Designing a nanobody against a YokE-like PH domain

The target is a YokE-like PH domain-containing protein from Paracholeplasma: MKFEEQLKQDGFVDERNLWVTAVIKNNAGVWFGAIGAGIASISKTRLISIKGTTVYILKPEKKVLKQVIQFELHELKKFQVKNAFFGIEYSLKIETIDFKEAYNINARKKVLKEMATIINNK

The starting nanobody, numbered sequentially along its chain: EVQLVESGGGLVQAGGFLRLSCELRGSTFDGYFIAWFRQAPGKEREFVAGMRKRAYYAEFVKGRFTISRDNAKSTVYLQMSSLKPEDTAIYFCARPGGGYVSLLAEDMEYWGRGTQVTVSS

All structures here are modeled, so every effect on binding is a prediction rather than a measurement.

Should we expect D30Q, G99N, V101I and D107P to boost binding over the starting design, our first reference? Prediction: no, expect a steep decline. Of these binder residues, only Val101 in CDR3 has steady contacts, resting against target Ile69 and Asp98. The variant cannot be placed reliably on the target, so the contacts cannot tell us which edit matters.

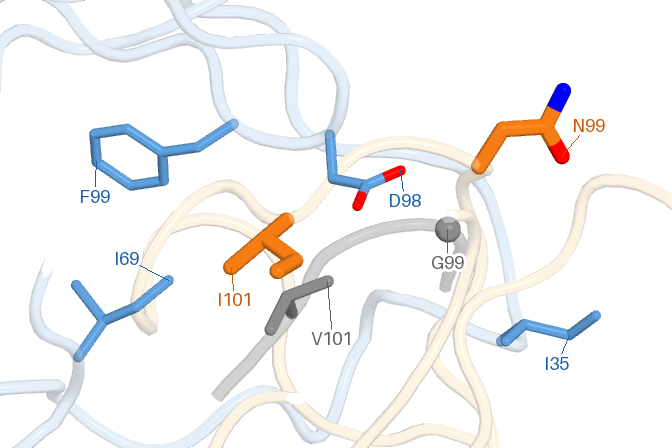
V101I and G99N near target Ile69, Asp98 and Phe99, with old side chains gray, new ones orange and target residues blue. The close-ups each come from a single predicted structure, whose polar contacts are dashed; some don't hold up in repeat predictions, and the text doesn't count them.

Is the G99L, V101Y, S102M variant a stronger binder than the reference? Prediction: no, much weaker. Three consecutive or nearby CDR3 residues grow, including Ser102, which only grazes target Val68. No dependable binding geometry emerges; perhaps the loop cannot accommodate so much bulk at once.

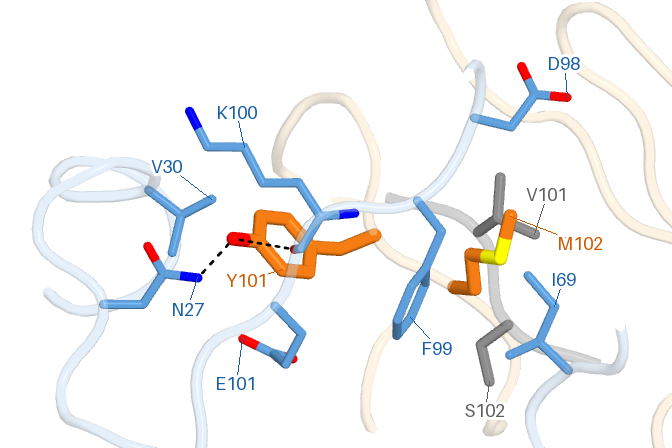
V101Y and S102M near target Val30, Ile69, Asp98 and Phe99.

If we swap in L103M, does the binder hold onto the target any differently? Prediction: yes, it holds on better. Leu103 in CDR3 offers a backbone hydrogen bond to target Val68. Methionine keeps it and also lies against target Gln67, Val68 and Ile69, probably because its flexible, unbranched chain can follow that strand. This becomes the reference.

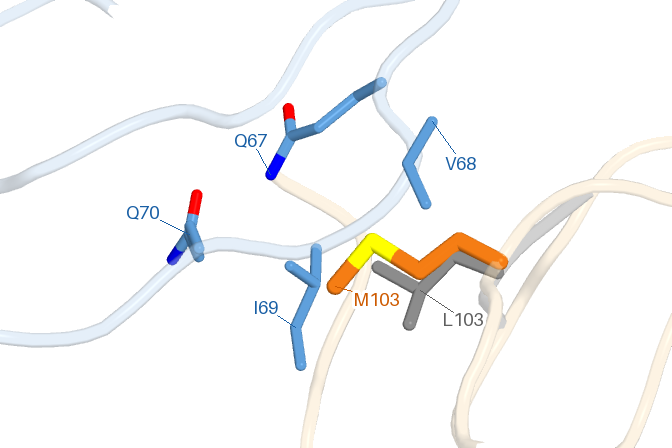
L103M beside target Gln67, Val68 and Ile69.

In which direction do R54K, Y56F, S102Y and M103L push binding? Prediction: sharply downward. In CDR2, Lys54 retains arginine's salt bridge to target Glu75 but loses the backbone hydrogen bond to target Asp98. Phe56, lacking tyrosine's hydroxyl, also lets go of Asp98. Tyr102 reaches target Val30, Leu103 gives up target Gln67, and the binder shifts. The weakened hold around Asp98 is a plausible cause.

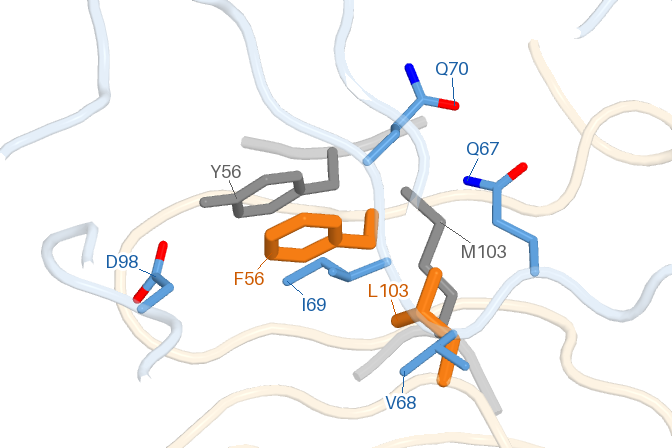
M103L and Y56F with target Gln67, Val68, Ile69 and Asp98.

What does L104Q give us: a better, worse or equivalent binder? Prediction: a worse binder. Leu104 in CDR3 nestles against target Lys59, Lys66 and Val68. Glutamine gains a hydrogen bond to the backbone of target Gln67 but leaves Lys59 and Val68. Lysine stems are hydrocarbon, so this patch probably suits a nonpolar partner despite its charges.

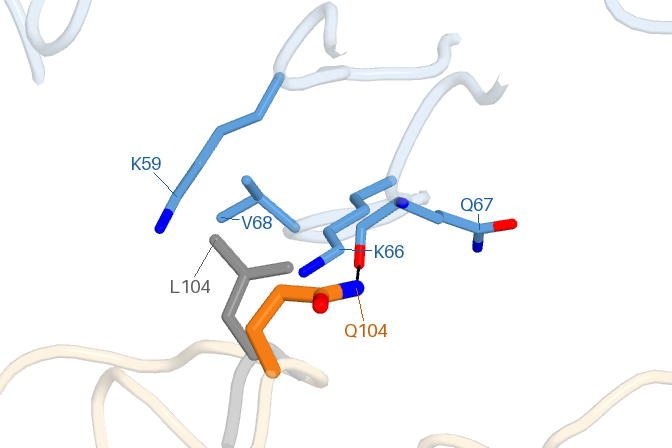
L104Q among target Lys59, Lys66, Gln67 and Val68.

Is binding diminished in the K53Y, P96A, M103E, L104I variant? Prediction: no, it is enhanced. Tyr53 in CDR2 extends lysine's packing on target Ile97 to Asp98. Glu103 leaves target Ile69 but hydrogen-bonds to target Gln67, which Ile104 also touches; Ala96 stays out of contact. Binder Arg52 and Glu106 each lose a salt bridge. The added contacts may outweigh that, though no single edit can take credit. All four carry into the new reference.

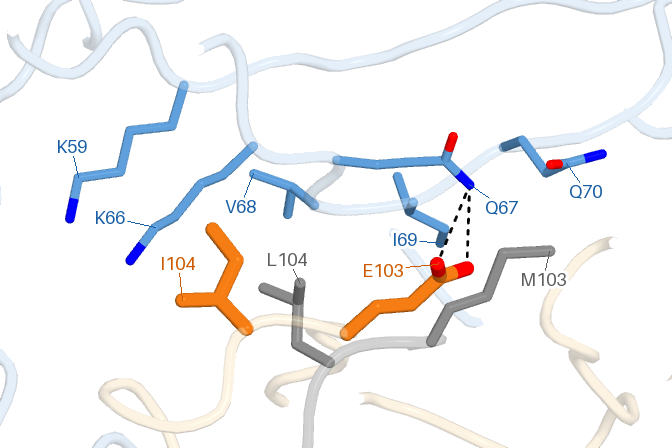
M103E and L104I with target Lys59, Lys66, Gln67 and Val68.

Should we expect E103L, I104L and M108A to boost binding? Prediction: no, expect a large decline. Both leucines lose touch with target Gln67, and the side-chain hydrogen bond from position 103 disappears. The binder moves, and its Arg54 loses the backbone bond to target Asp98. Position 108 touches the target in neither form, but could matter by supporting the loop.

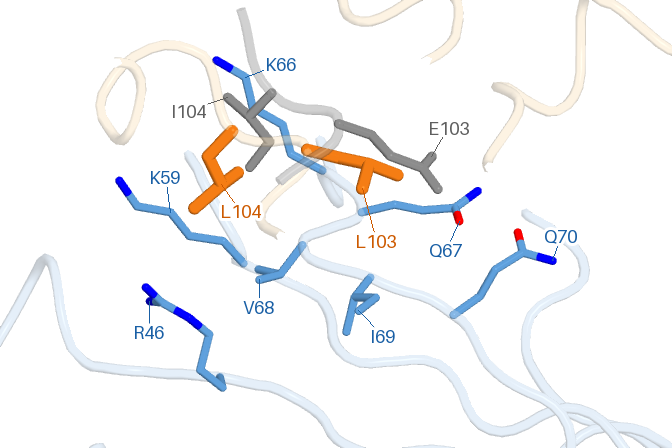
I104L and E103L with target Lys59, Lys66, Gln67 and Val68.

Does the R52K, G99P, V101A, S102Q variant bind more strongly than the reference? Prediction: no, far more weakly. Lys52 in CDR2 still touches target Asp98 but lacks arginine's hydrogen bond to its backbone. Ala101 gains a backbone bond there while surrendering valine's packing on target Ile69 and Asp98. Pro99 and Gln102 contribute little, and the binder shifts. The shorter side chains may leave Asp98 poorly enclosed.

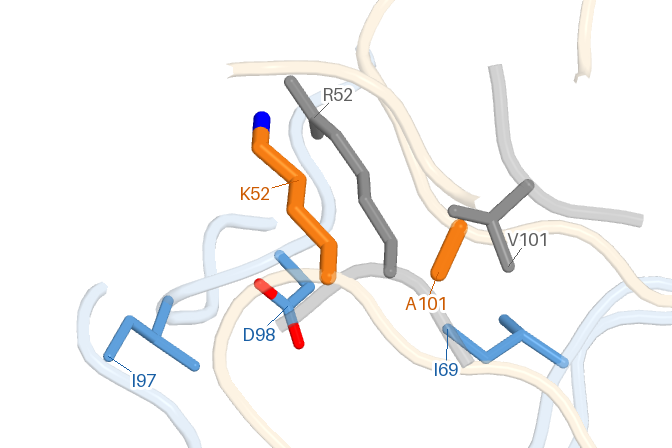
V101A and R52K near target Ile69, Ile97 and Asp98.

With R52Y swapped in, does the binder's grip change? Prediction: yes, it loses much of its hold. Arg52 leans on target Asp98 and hydrogen-bonds to its backbone; with tyrosine, the model finds no convincing complex. This lone edit suggests that a rigid, neutral ring cannot replace arginine's flexible, positively charged donor beside an acidic residue.

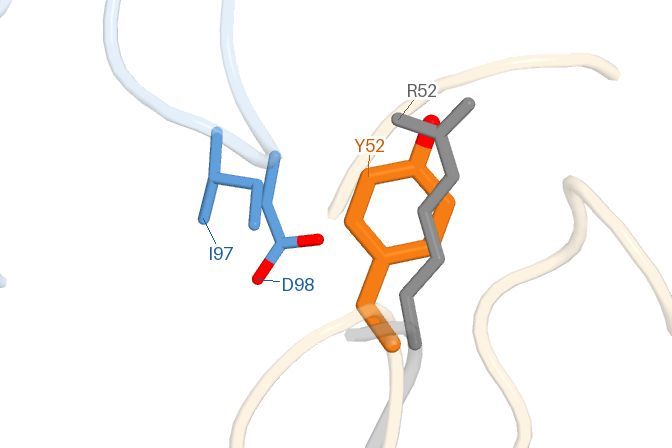
R52Y laid onto the reference pose, with target Ile97 and Asp98.

Which way do G31D, Y100N and I104L push binding? Prediction: upward. Tyr100 in CDR3 has no steady partner, whereas Asn100 touches target Phe99 and hydrogen-bonds to target Glu101 and the backbone of target Lys100. Its compact amide seems to suit these polar groups. As the binder shifts, its Val101 gains a backbone bond to target Asp98, and Arg52 and Glu106 recover their salt bridges. Asp31 in CDR1 makes no steady contact, and Leu104 gives up target Gln67. Asn100 is a likely contributor, though untested alone. This is our new reference.

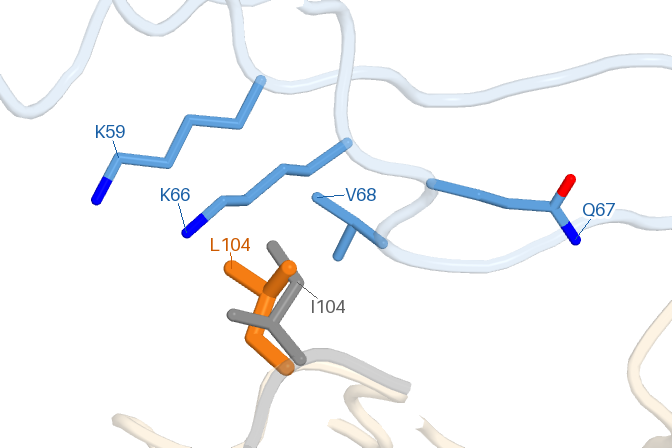
I104L among target Lys59, Lys66, Gln67 and Val68.

How should we rate Y53F, R54Y, Y56I and N100K: better, worse or equivalent? Prediction: a much worse binder. The edits remove the charge that pairs with target Glu75, the hydroxyl facing target Asp98 and the amide beside target Glu101. The variant has no reliable placement, so these remain suspects only.

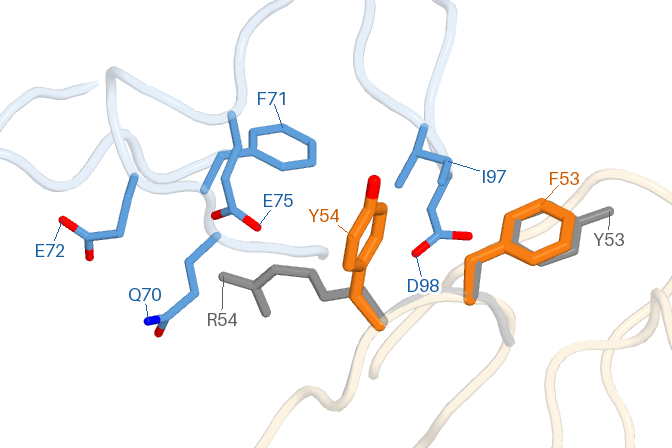
R54Y and Y53F laid onto the reference pose, with target Glu75, Ile97 and Asp98.

Is binding diminished by Y56R, V101L and S102H? Prediction: yes, greatly. Tyr56 and Val101 both sit against target Ile69 and Asp98, while Ser102 skims target Val68. Arginine might seem a natural partner for aspartate, yet no trustworthy complex results. Shape may count here as much as charge.

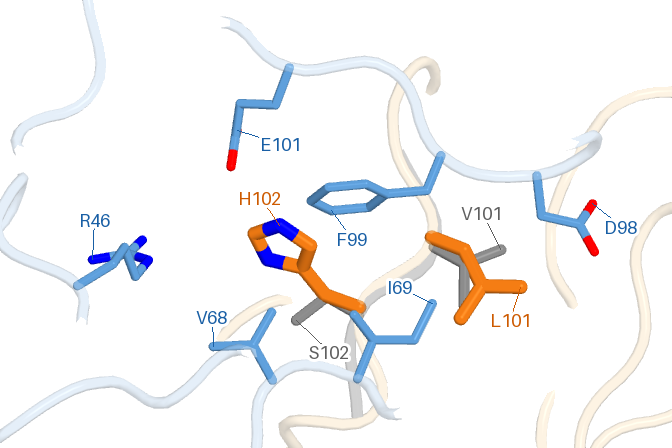
V101L and S102H near target Val68, Ile69 and Asp98.

Should we expect a boost from Y53K, N100Y and E103F? Prediction: no, expect a decline. Lys53 preserves tyrosine's contacts, but Tyr100 merely brushes target Asp98, abandoning target Phe99, Lys100 and Glu101. Phe103 adds packing on target Ile69 while losing the hydrogen bond to target Gln67. The larger rings apparently fail to repay the missing polar bonds.

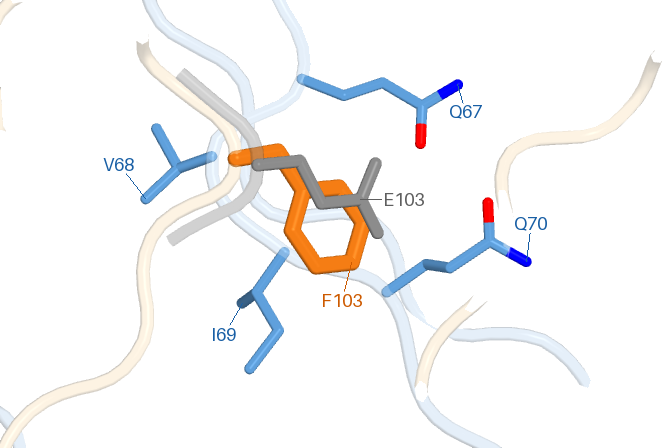
E103F beside target Gln67, Val68 and Ile69.

Is the R52P, Y56N, L104V variant stronger than the reference? Prediction: no, far weaker. Proline cannot supply Arg52's salt bridge to target Asp98, asparagine lacks Tyr56's ring, and valine has less reach toward target Lys59 and Lys66. These are inferred costs, since the variant's position on the target is unresolved.

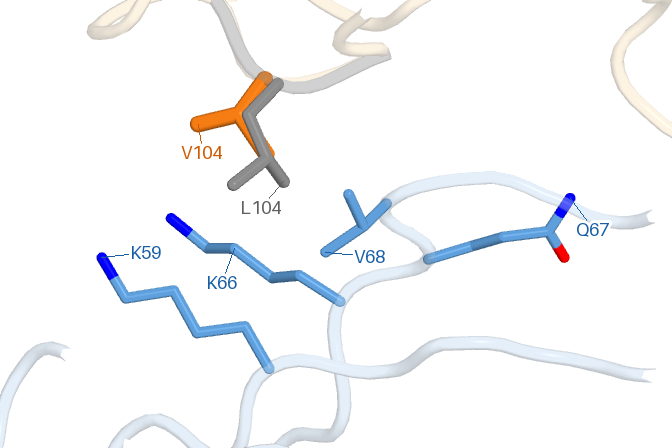
L104V laid onto the reference pose, with target Lys59, Lys66 and Val68.

If we swap in R54K, N100M and E103G, does the hold change? Prediction: yes, it loosens greatly. Lys54 keeps arginine's contacts this time. Met100, however, loses all of asparagine's, Gly103 retains only the backbone bond to target Val68, and binder Val101 loses its backbone bond to target Asp98. The contacts point toward the CDR3 edits.

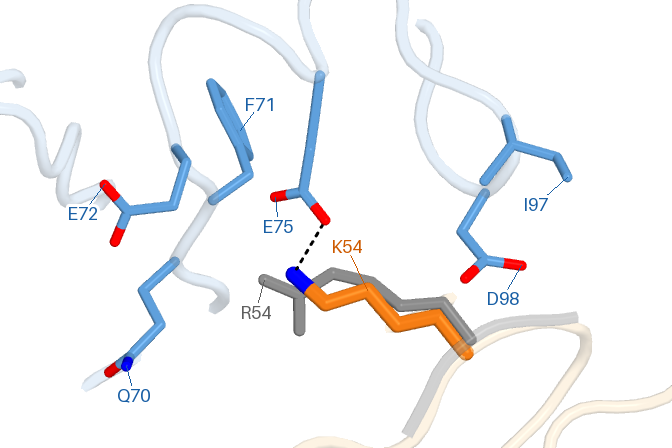
R54K near target Glu75, Ile97 and Asp98.

In which direction do Y56F, V101I, E103D and L104D move binding? Prediction: steeply downward. The edits delete the hydroxyl facing target Asp98, enlarge its neighbor Val101, shorten the reach to target Gln67 and put a charge against target Val68. Several look mild, but together they leave no credible complex to inspect.

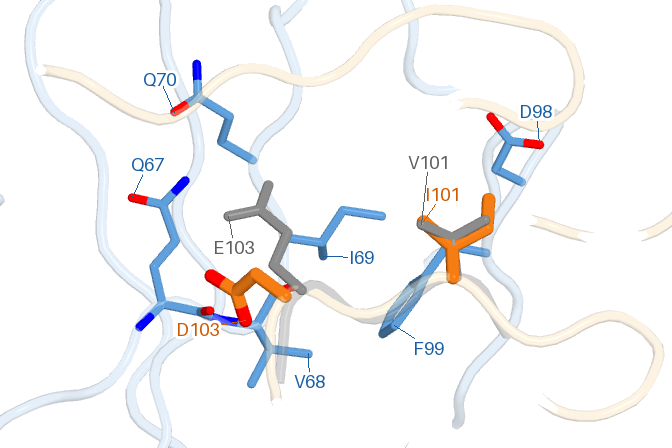
V101I and E103D laid onto the reference pose, with target Gln67, Val68, Ile69 and Asp98.

Do Y53W, S102D and E103D make a better, worse or equivalent binder? Prediction: a far worse one. Tryptophan brings a larger ring to target Ile97 and Asp98, and adjacent aspartates occupy the loop near target Val68. Crowding or charge repulsion could be responsible, but the geometry is too uncertain to say.

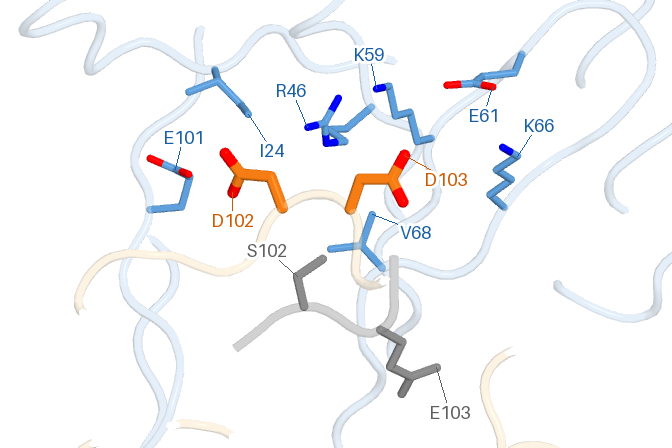
E103D and S102D laid onto the reference pose, with target Lys59, Glu61, Lys66 and Val68.

Is binding diminished in the R52F, Y53E, Y56W, L104Q variant? Prediction: yes, severely. Beside target Asp98, a positive charge vanishes, a negative one arrives and Tyr56's ring grows. Gln104 repeats an edit already predicted to weaken binding alone. The variant finds no settled position.

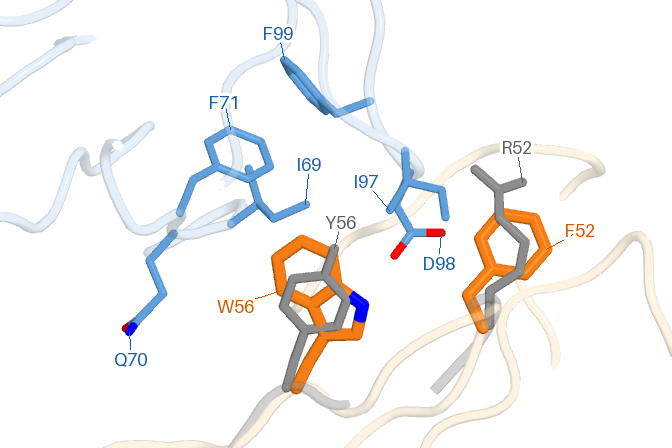
Y56W and R52F laid onto the reference pose, with target Ile69, Ile97 and Asp98.

The best design carries G31D, K53Y, P96A, Y100N and L103E. Its interface is modeled with confidence, and it is predicted to bind far better than the start: EVQLVESGGGLVQAGGFLRLSCELRGSTFDDYFIAWFRQAPGKEREFVAGMRYRAYYAEFVKGRFTISRDNAKSTVYLQMSSLKPEDTAIYFCARAGGGNVSELAEDMEYWGRGTQVTVSS

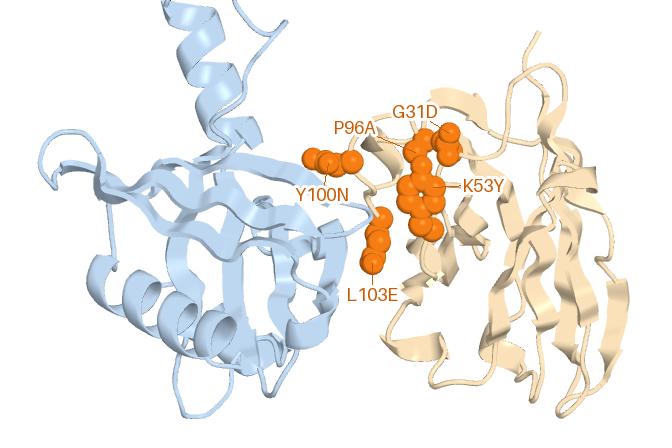
The final complex, with the target pale blue, the binder pale orange and side chains that differ from the start as orange spheres.

So what does this target want? The predictions favor enclosing target Asp98 with the binder's positively charged Arg52, aromatic Tyr53, hydroxyl-bearing Tyr56 and compact Val101, while Arg54 pairs with target Glu75. In CDR3, they favor a small amide at 100 for target Lys100 and Glu101, and a flexible side chain at 103 that reaches target Gln67, such as glutamate or methionine, above a backbone bond to target Val68. Leucine or isoleucine at 104 covers the lysine stems and Val68, and binder Glu106 pairs with target Lys59.

They disfavor tyrosine at 52 and glutamine at 104, each tested alone. Every design that alters binder position 56, 101 or 102 is also predicted to bind much worse, although those edits always come with others, so that warning is less certain.